The target was a MarR family transcriptional regulator with this sequence: MSRPRLGYLLKHANLRLSELVGAALAPYGIDGREFAVLALLDSPVPMSQLDAARRLGIDRTTMVAMVDALERKDLVRRRPHPDDRRKNVVEPTERGHRTLGGARIAVDAAEEEFLSALSGGDAGLLRDVLERLVPPPAG

The starting design was a helical minibinder of 76 residues: GYEALKILISDALEFTEEGEPEKALTLYKAIPILLKSKGEYEKVEEAKKIYEEAKKEGVTEENFREAAKKFMELLQ

Modelled complex:
Amino acid sequence: MSRPRLGYLLKHANLRLSELVGAALAPYGIDGREFAVLALLDSPVPMSQLDAARRLGIDRTTMVAMVDALERKDLVRRRPHPDDRRKNVVEPTERGHRTLGGARIAVDAAEEEFLSALSGGDAGLLRDVLERLVPPPAG
Amino acid sequence: GYEALKILISDALEFTEEGEPEKALTLYKAIPILLKSKGEYEKVEEAKKIYEEAKKEGVTEENFREAAKKFMELLQ
Repeated sequence: MSRPRLGYLLKHANLRLSELVGAALAPYGIDGREFAVLALLDSPVPMSQLDAARRLGIDRTTMVAMVDALERKDLVRRRPHPDDRRKNVVEPTERGHRTLGGARIAVDAAEEEFLSALSGGDAGLLRDVLERLVPPPAG
Repeated sequence: GYEALKILISDALEFTEEGEPEKALTLYKAIPILLKSKGEYEKVEEAKKIYEEAKKEGVTEENFREAAKKFMELLQ
């Protein structure tokens, strides 16, 4: 049997990681995409929904729906941008900060579980080579 | 230190007190995983025992409060 193509390997590795992350986040009542949004919004600089959508590489309509869901959960709030009242700033609530604190740690554990099939040396190498292959996250 | 682990234990205890011990069990599963990643191998086996006992004895508030206590003692 020929060796699986790299695209297949990366897709299925990410699907398995996504399942572990989803399970880790379930107690906190958020999914992996909501976690990414909440984590991005945890910033000292005010951030609009448009900026957040751009940074996460998702379309505006999806971002609005995700922020609506997070707001209904009392994890974020909207307010007018201090420098441009036509824009809304989205930021975590106090509950959002507490949720993110625990959720980050749970996600760390999910990543360690994902890597647990590898030796410590191989896990470290995997992180190193992937970092060389992907651009750093928009920040 | 063990600040991250203590946050998870605190969250798990809160879920337990809110009547949601299934959520607490999920968080307890993470504790031996994170201890292993920190190289705390002696503590990993005890943490696994605490988790497995809580899981086996049933998803109840009493069992999960006891598990939280044992985890906190382990991290001292």

The site lay on the target's helices, with Pro27 and Tyr28 on one side and Ile105, Asp108, Ala109, Glu112 and Glu113 on the other. The binder's first helix reached from Ile105 to Tyr28 and Pro27, while its second ran from Pro27 across Ala109 to the glutamates. All structures were models, and every effect on binding was computed from them rather than measured. Each step changed the working design, meaning the best variant so far, and was compared with it.

The first step combined D11S, F15L and K29R and gave a large predicted loss. Binder Asp11 had hydrogen-bonded to target Tyr28, Phe15 had rested against Pro27 and Tyr28, and Lys29 had only grazed Glu113. The variant could not be placed reliably on the target. Shortening the hydrogen-bond partner while removing an aromatic ring may have loosened the hold on Tyr28.

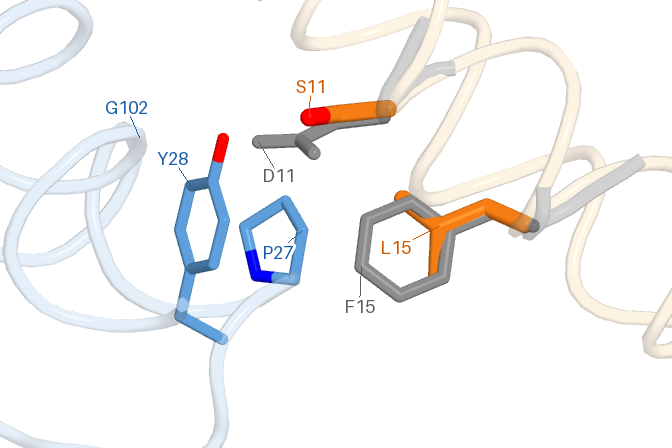
D11S and F15L, laid onto the earlier design's pose near target Pro27 and Tyr28, with old side chains gray, new ones orange and target residues blue. Only one of the repeated predictions is pictured each time, with dashes for its possible hydrogen bonds; the text goes by what most predictions agree on, which may be fewer bonds.

Next came A4Y, I7Q and S37V, which were predicted to diminish binding sharply. Binder Ala4 and Ile7 had both touched target Ile105, and Ser37 had met Glu112. No dependable binding arrangement emerged. A bulky tyrosine and a polar glutamine might fit poorly around Ile105, though neither was tested alone.

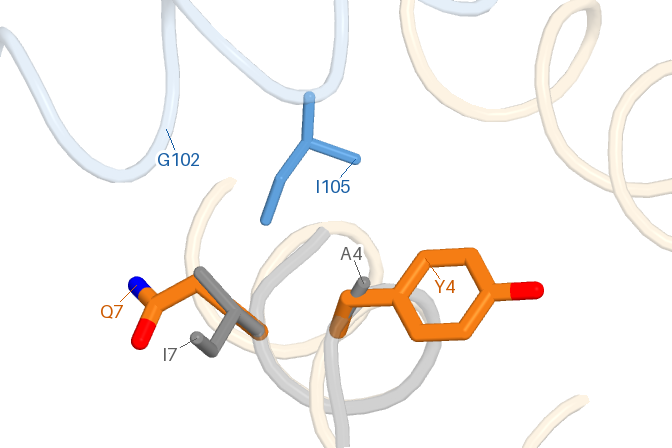
A4Y and I7Q beside target Gly102 and Ile105.

With L34F alone, predicted affinity fell steeply. In the binder's second helix, Leu34 had lain against target Asp108 and Ala109, whereas phenylalanine touched Ile105 and Asp108. Elsewhere, binder Ile7 lost contact with Ile105, Phe15 with Tyr28, and Ile33 with Glu113. Such scattered losses suggest that the rigid ring kept the helices from seating properly.

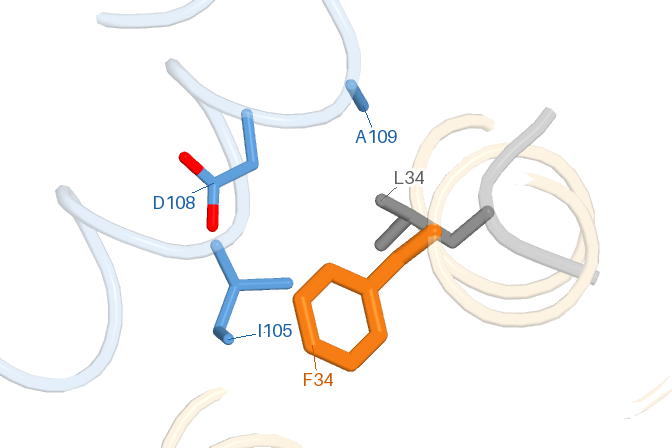
L34F with target Ile105, Asp108 and Ala109.

The variant carrying A12F, T26A and E73K was expected to be a much weaker binder, and its position on the target was uncertain. Of the three original residues, only Thr26 had a steady target contact, with Pro27. Trimming it may have cost packing, but a large ring at position 12 could also have disturbed the binder's own fold.

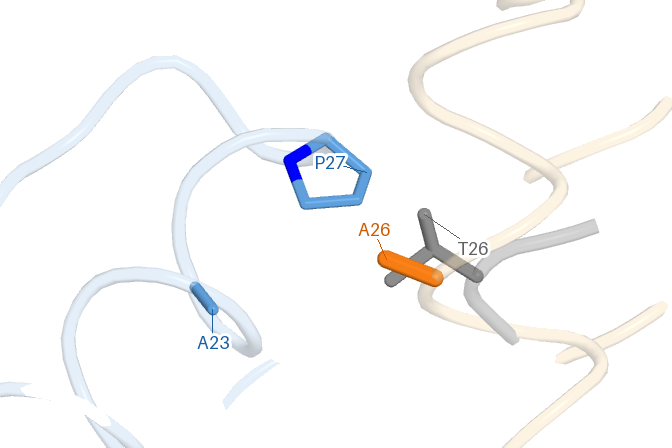
T26A near target Ala23 and Pro27.

Combining F15P, K29R and L34Y brought a large predicted loss and no trustworthy model of the complex. Proline tends to disrupt helices, and here it replaced the ring covering target Pro27 and Tyr28. Tyrosine at binder position 34 may also have crowded the surface around target Ala109, as suspected for phenylalanine.

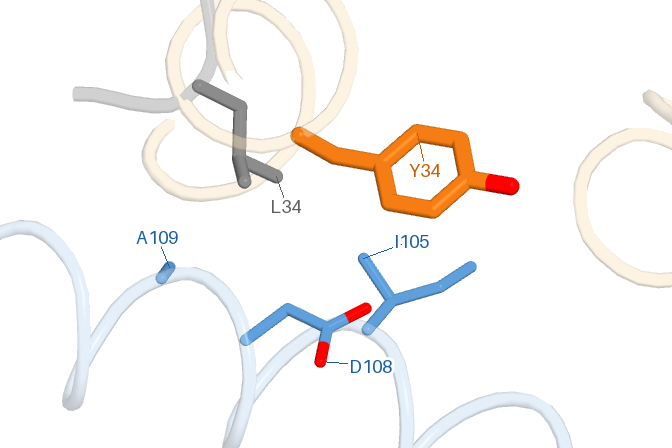
L34Y alongside target Ile105, Asp108 and Ala109.

The single substitution L8A was predicted to diminish binding greatly. Leu8, in the binder's first helix, had pressed against target Ile105, and with alanine there the binder had no well-defined placement. A methyl group probably buried too little of this hydrophobic patch to stand in for leucine.

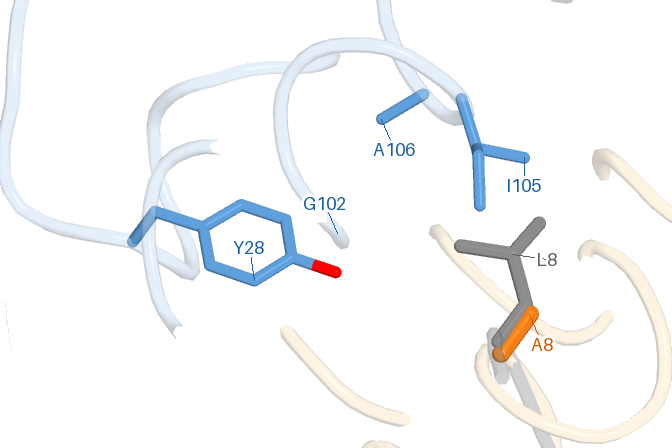
L8A, laid onto the earlier design's pose, among target Tyr28, Gly102, Ile105 and Ala106.

When L8A was joined by P21D and T26A, predicted affinity again fell far, and the complex remained ill-defined. Binder Pro21 had made no steady target contact, while Leu8 and Thr26 had touched Ile105 and Pro27 respectively. Because L8A alone had sufficed for a large predicted loss, this step said little about its companions except that they did not rescue it.

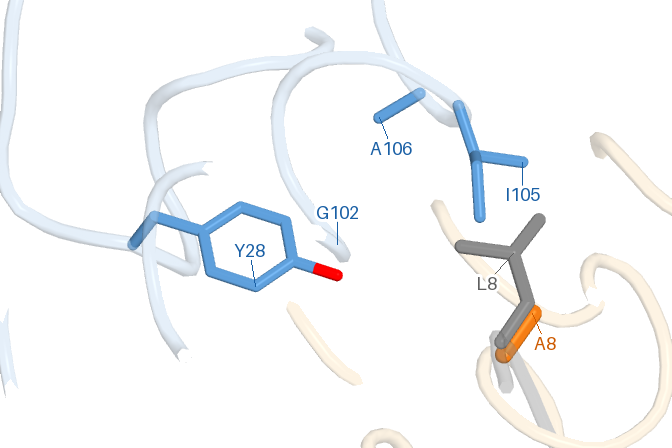
L8A from this variant, overlaid on the earlier design's pose near target Tyr28 and Ile105.

A4S, K23M and L27G together were expected to make a far weaker binder. The original side chains had touched target Ile105, Pro27 and Tyr28 respectively, and the new contacts could not be established. Glycine was a plausible cause, since it both removes the side chain facing Tyr28 and makes a helix more flexible.

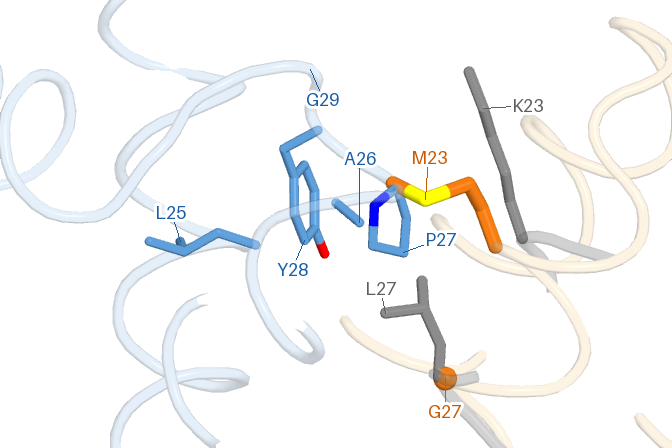
K23M and L27G, superimposed on the earlier design's pose by target Pro27 and Tyr28.

The next step, I33L, gave a predicted loss, though a milder one. Binder Ile33 had spanned target Ala109, Glu112 and Glu113, and leucine kept Ala109 and Glu113 but missed Glu112. The two side chains are the same size, so the position of the branch probably mattered.

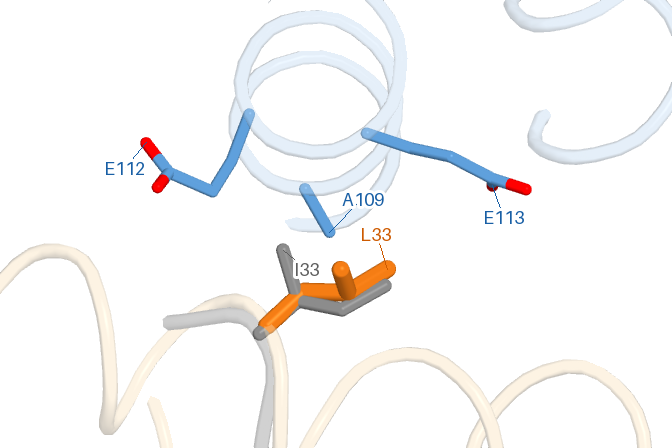
I33L facing target Ala109, Glu112 and Glu113.

F15L, K23T and L34K were predicted to diminish binding severely, leaving no reliable arrangement to inspect. Binder Phe15 and Lys23 had both touched target Pro27, and Leu34 had covered Asp108 and Ala109. Lysine might seem a natural partner for that acidic stretch, but partly burying a charge can cost more than an ion pair returns. Its share in the outcome could not be separated.

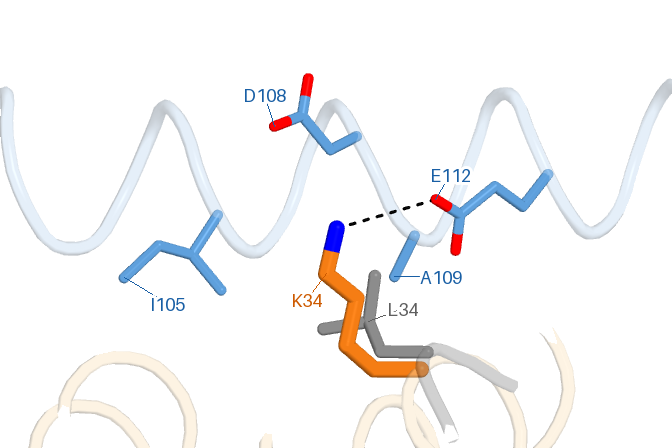
L34K near target Ile105, Asp108, Ala109 and Glu112.

With L27Y, K29T and A30N, predicted affinity fell sharply. Binder Leu27 had leaned on target Tyr28, whereas Lys29 and Ala30 had only brushed Glu113 and Ala109. The variant settled into no convincing position, perhaps because tyrosine and asparagine brought polar groups into a largely nonpolar part of the interface. The starting sequence was still the working design.

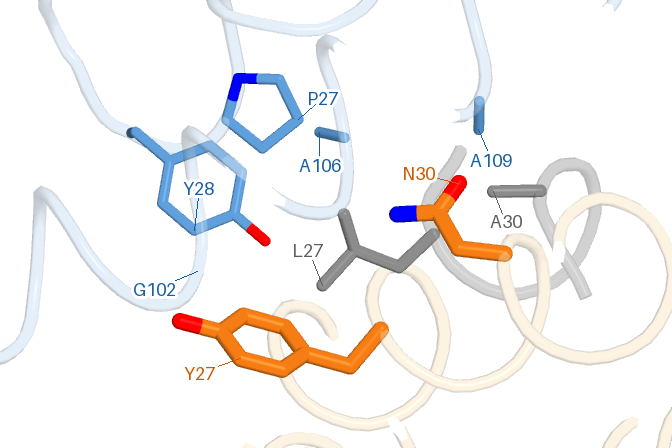
L27Y and A30N with target Pro27, Tyr28, Ala106 and Ala109.

A4D on its own was predicted to boost binding, and it was carried into the working design. Aspartate touched target Ile105 just as alanine had, so the contacts did not explain the gain. One possibility is that it steadied the binder's first helix, since negative charge is often favorable near a helix's amino end.

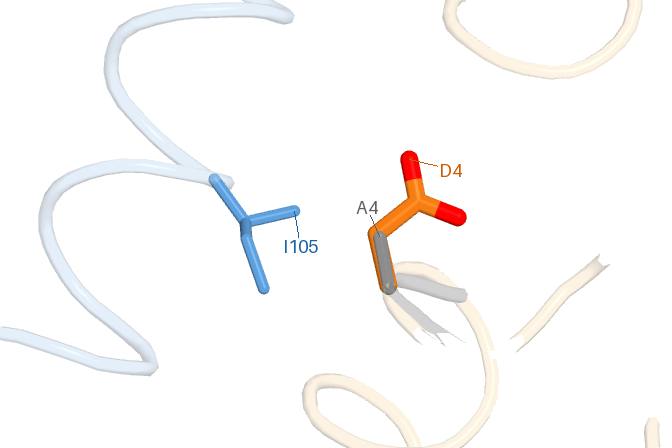
A4D next to target Ile105.

On that background, L27H produced a large predicted loss. Like leucine, histidine lay against target Pro27 and Tyr28, and it added a hydrogen bond to Tyr28. Binder Lys29 also gained a salt bridge to target Glu113, while Thr26 lost contact with Pro27. The new polar interactions apparently did not repay the lost packing and the cost of taking histidine out of water.

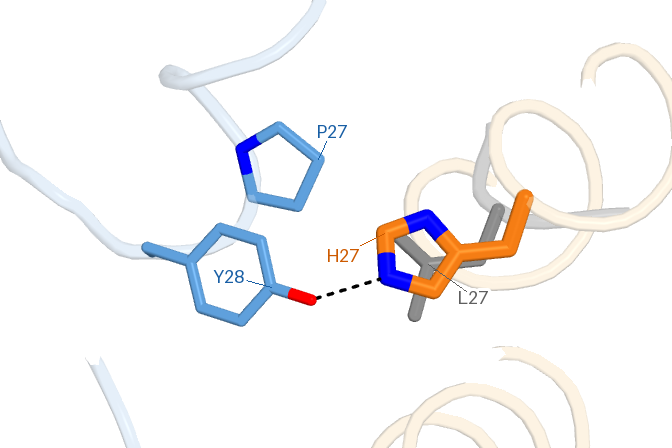
L27H against target Pro27 and Tyr28.

P21V, Y28F and S37A left predicted affinity about the same and were not kept. Here Y28F changed the binder's own Tyr28, which, like position 21, had no steady target contact before or after. Alanine at position 37 met target Glu112 as serine had, suggesting that the hydroxyl was dispensable.

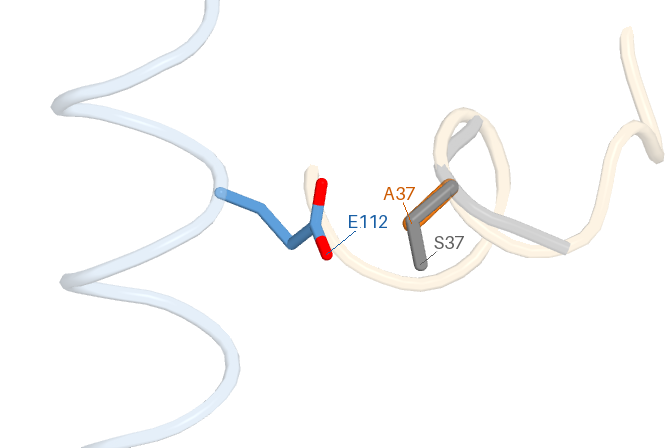
S37A beside target Glu112.

The variant with D4V, K23V and T26W was expected to be a much weaker binder. It gave up the aspartate beside target Ile105 and altered two binder residues that had touched Pro27. Tryptophan may have been too bulky there, but without a credible model of the complex the cause stayed open.

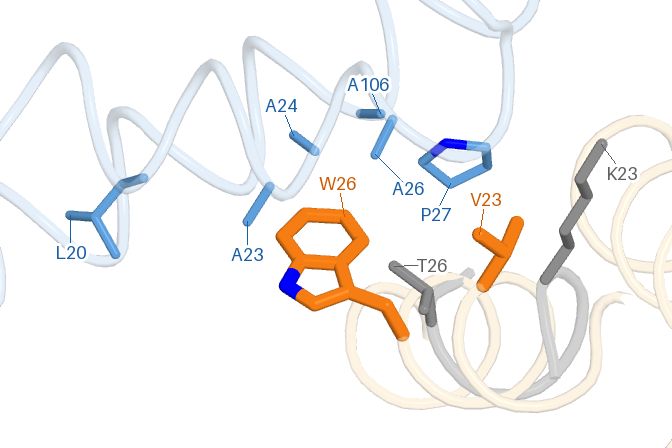
T26W and K23V near target Ala23, Ala24 and Pro27.

I7L, L8A and S37H led to a large predicted loss, and the binder shifted on the target. Ala8 still touched target Ile105, but Leu7 and Asp4 did not, and Asp11 lost both its hydrogen bond and its packing with target Tyr28. His37 gained a hydrogen bond to target Glu112, binder Glu18 formed a salt bridge with Arg98, and binder Lys23 and Leu27 reached Tyr28 and Gly102 respectively. These additions seemingly could not replace the first helix's original grip.

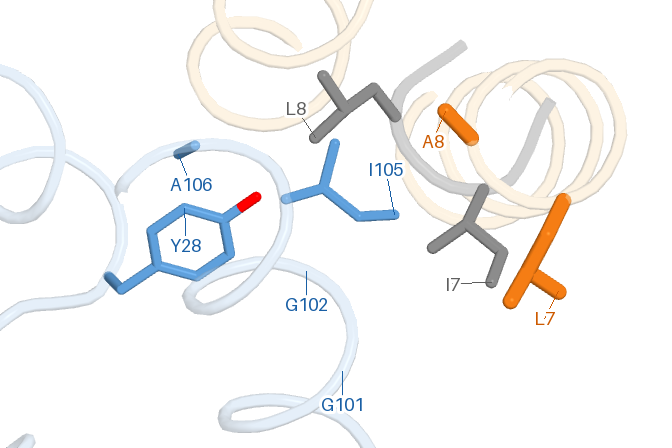
L8A and I7L with target Tyr28, Gly102 and Ile105.

With L5I, A30L and V44A, predicted affinity rose, and all three joined Asp4 in the working design. Binder Ala30 had scarcely reached target Ala109, whereas leucine nestled against Ala24, Ala106 and Ala109. These small alanines probably left room for a longer nonpolar side chain. Positions 5 and 44 had no steady target contact in either form, although they may have contributed through the fold.

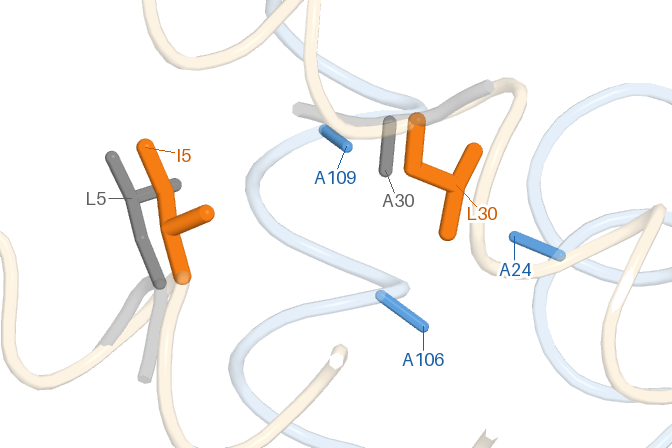
A30L and L5I, shown with target Ala24, Ala106 and Ala109.

T26I, S37A and F64M gave a predicted gain and were carried forward together. Binder Ile26 kept threonine's contact with target Pro27, Ala37 stayed against Glu112, and position 64, in the fourth helix, still made no steady target contact. With the partners unchanged, the reason was uncertain. Isoleucine may suit the nonpolar proline ring better than threonine does, but it was never tested alone.

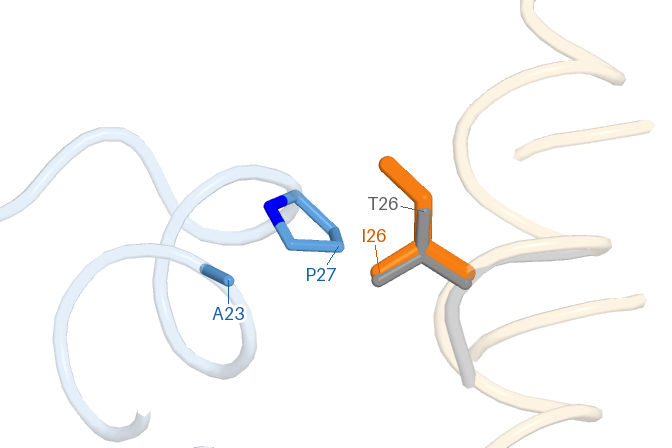
T26I alongside target Ala23 and Pro27.

That variant was the best overall. It carried A4D, L5I, T26I, A30L, S37A, V44A and F64M, had a confidently modelled interface, and was expected to be a far stronger binder than the start. Its sequence was: GYEDIKILISDALEFTEEGEPEKALILYKLIPILLKAKGEYEKAEEAKKIYEEAKKEGVTEENMREAAKKFMELLQ

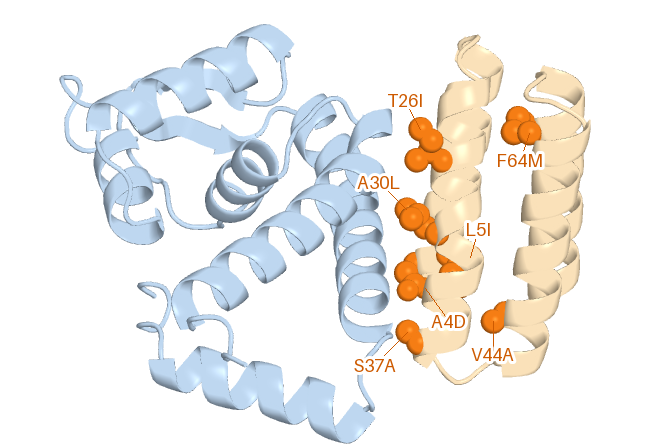
The final complex, with the target pale blue, the binder pale orange and side chains that differ from the start as orange spheres.

Against this target, the predictions favored close nonpolar packing from two binder helices. On the first, Ile7 and Leu8 covered target Ile105, with Leu8 the more clearly needed, and aspartate was preferred to alanine at position 4. Asp11 supplied a hydrogen bond to target Tyr28 and Phe15 an aromatic face for Pro27 and Tyr28, though both were changed only in combinations.

On the second helix, the predictions favored leucine at 27 against target Pro27 and Tyr28, isoleucine at 33 across Ala109 and the glutamates, and leucine at 34 against Asp108 and Ala109. The best combinations also placed isoleucine at 26 on Pro27 and leucine at 30 among the target's alanines, while serine or alanine served at 37. They disfavored shrinking Leu8, putting histidine at 27 or an aromatic ring at 34, and trading established packing for extra hydrogen bonds or salt bridges.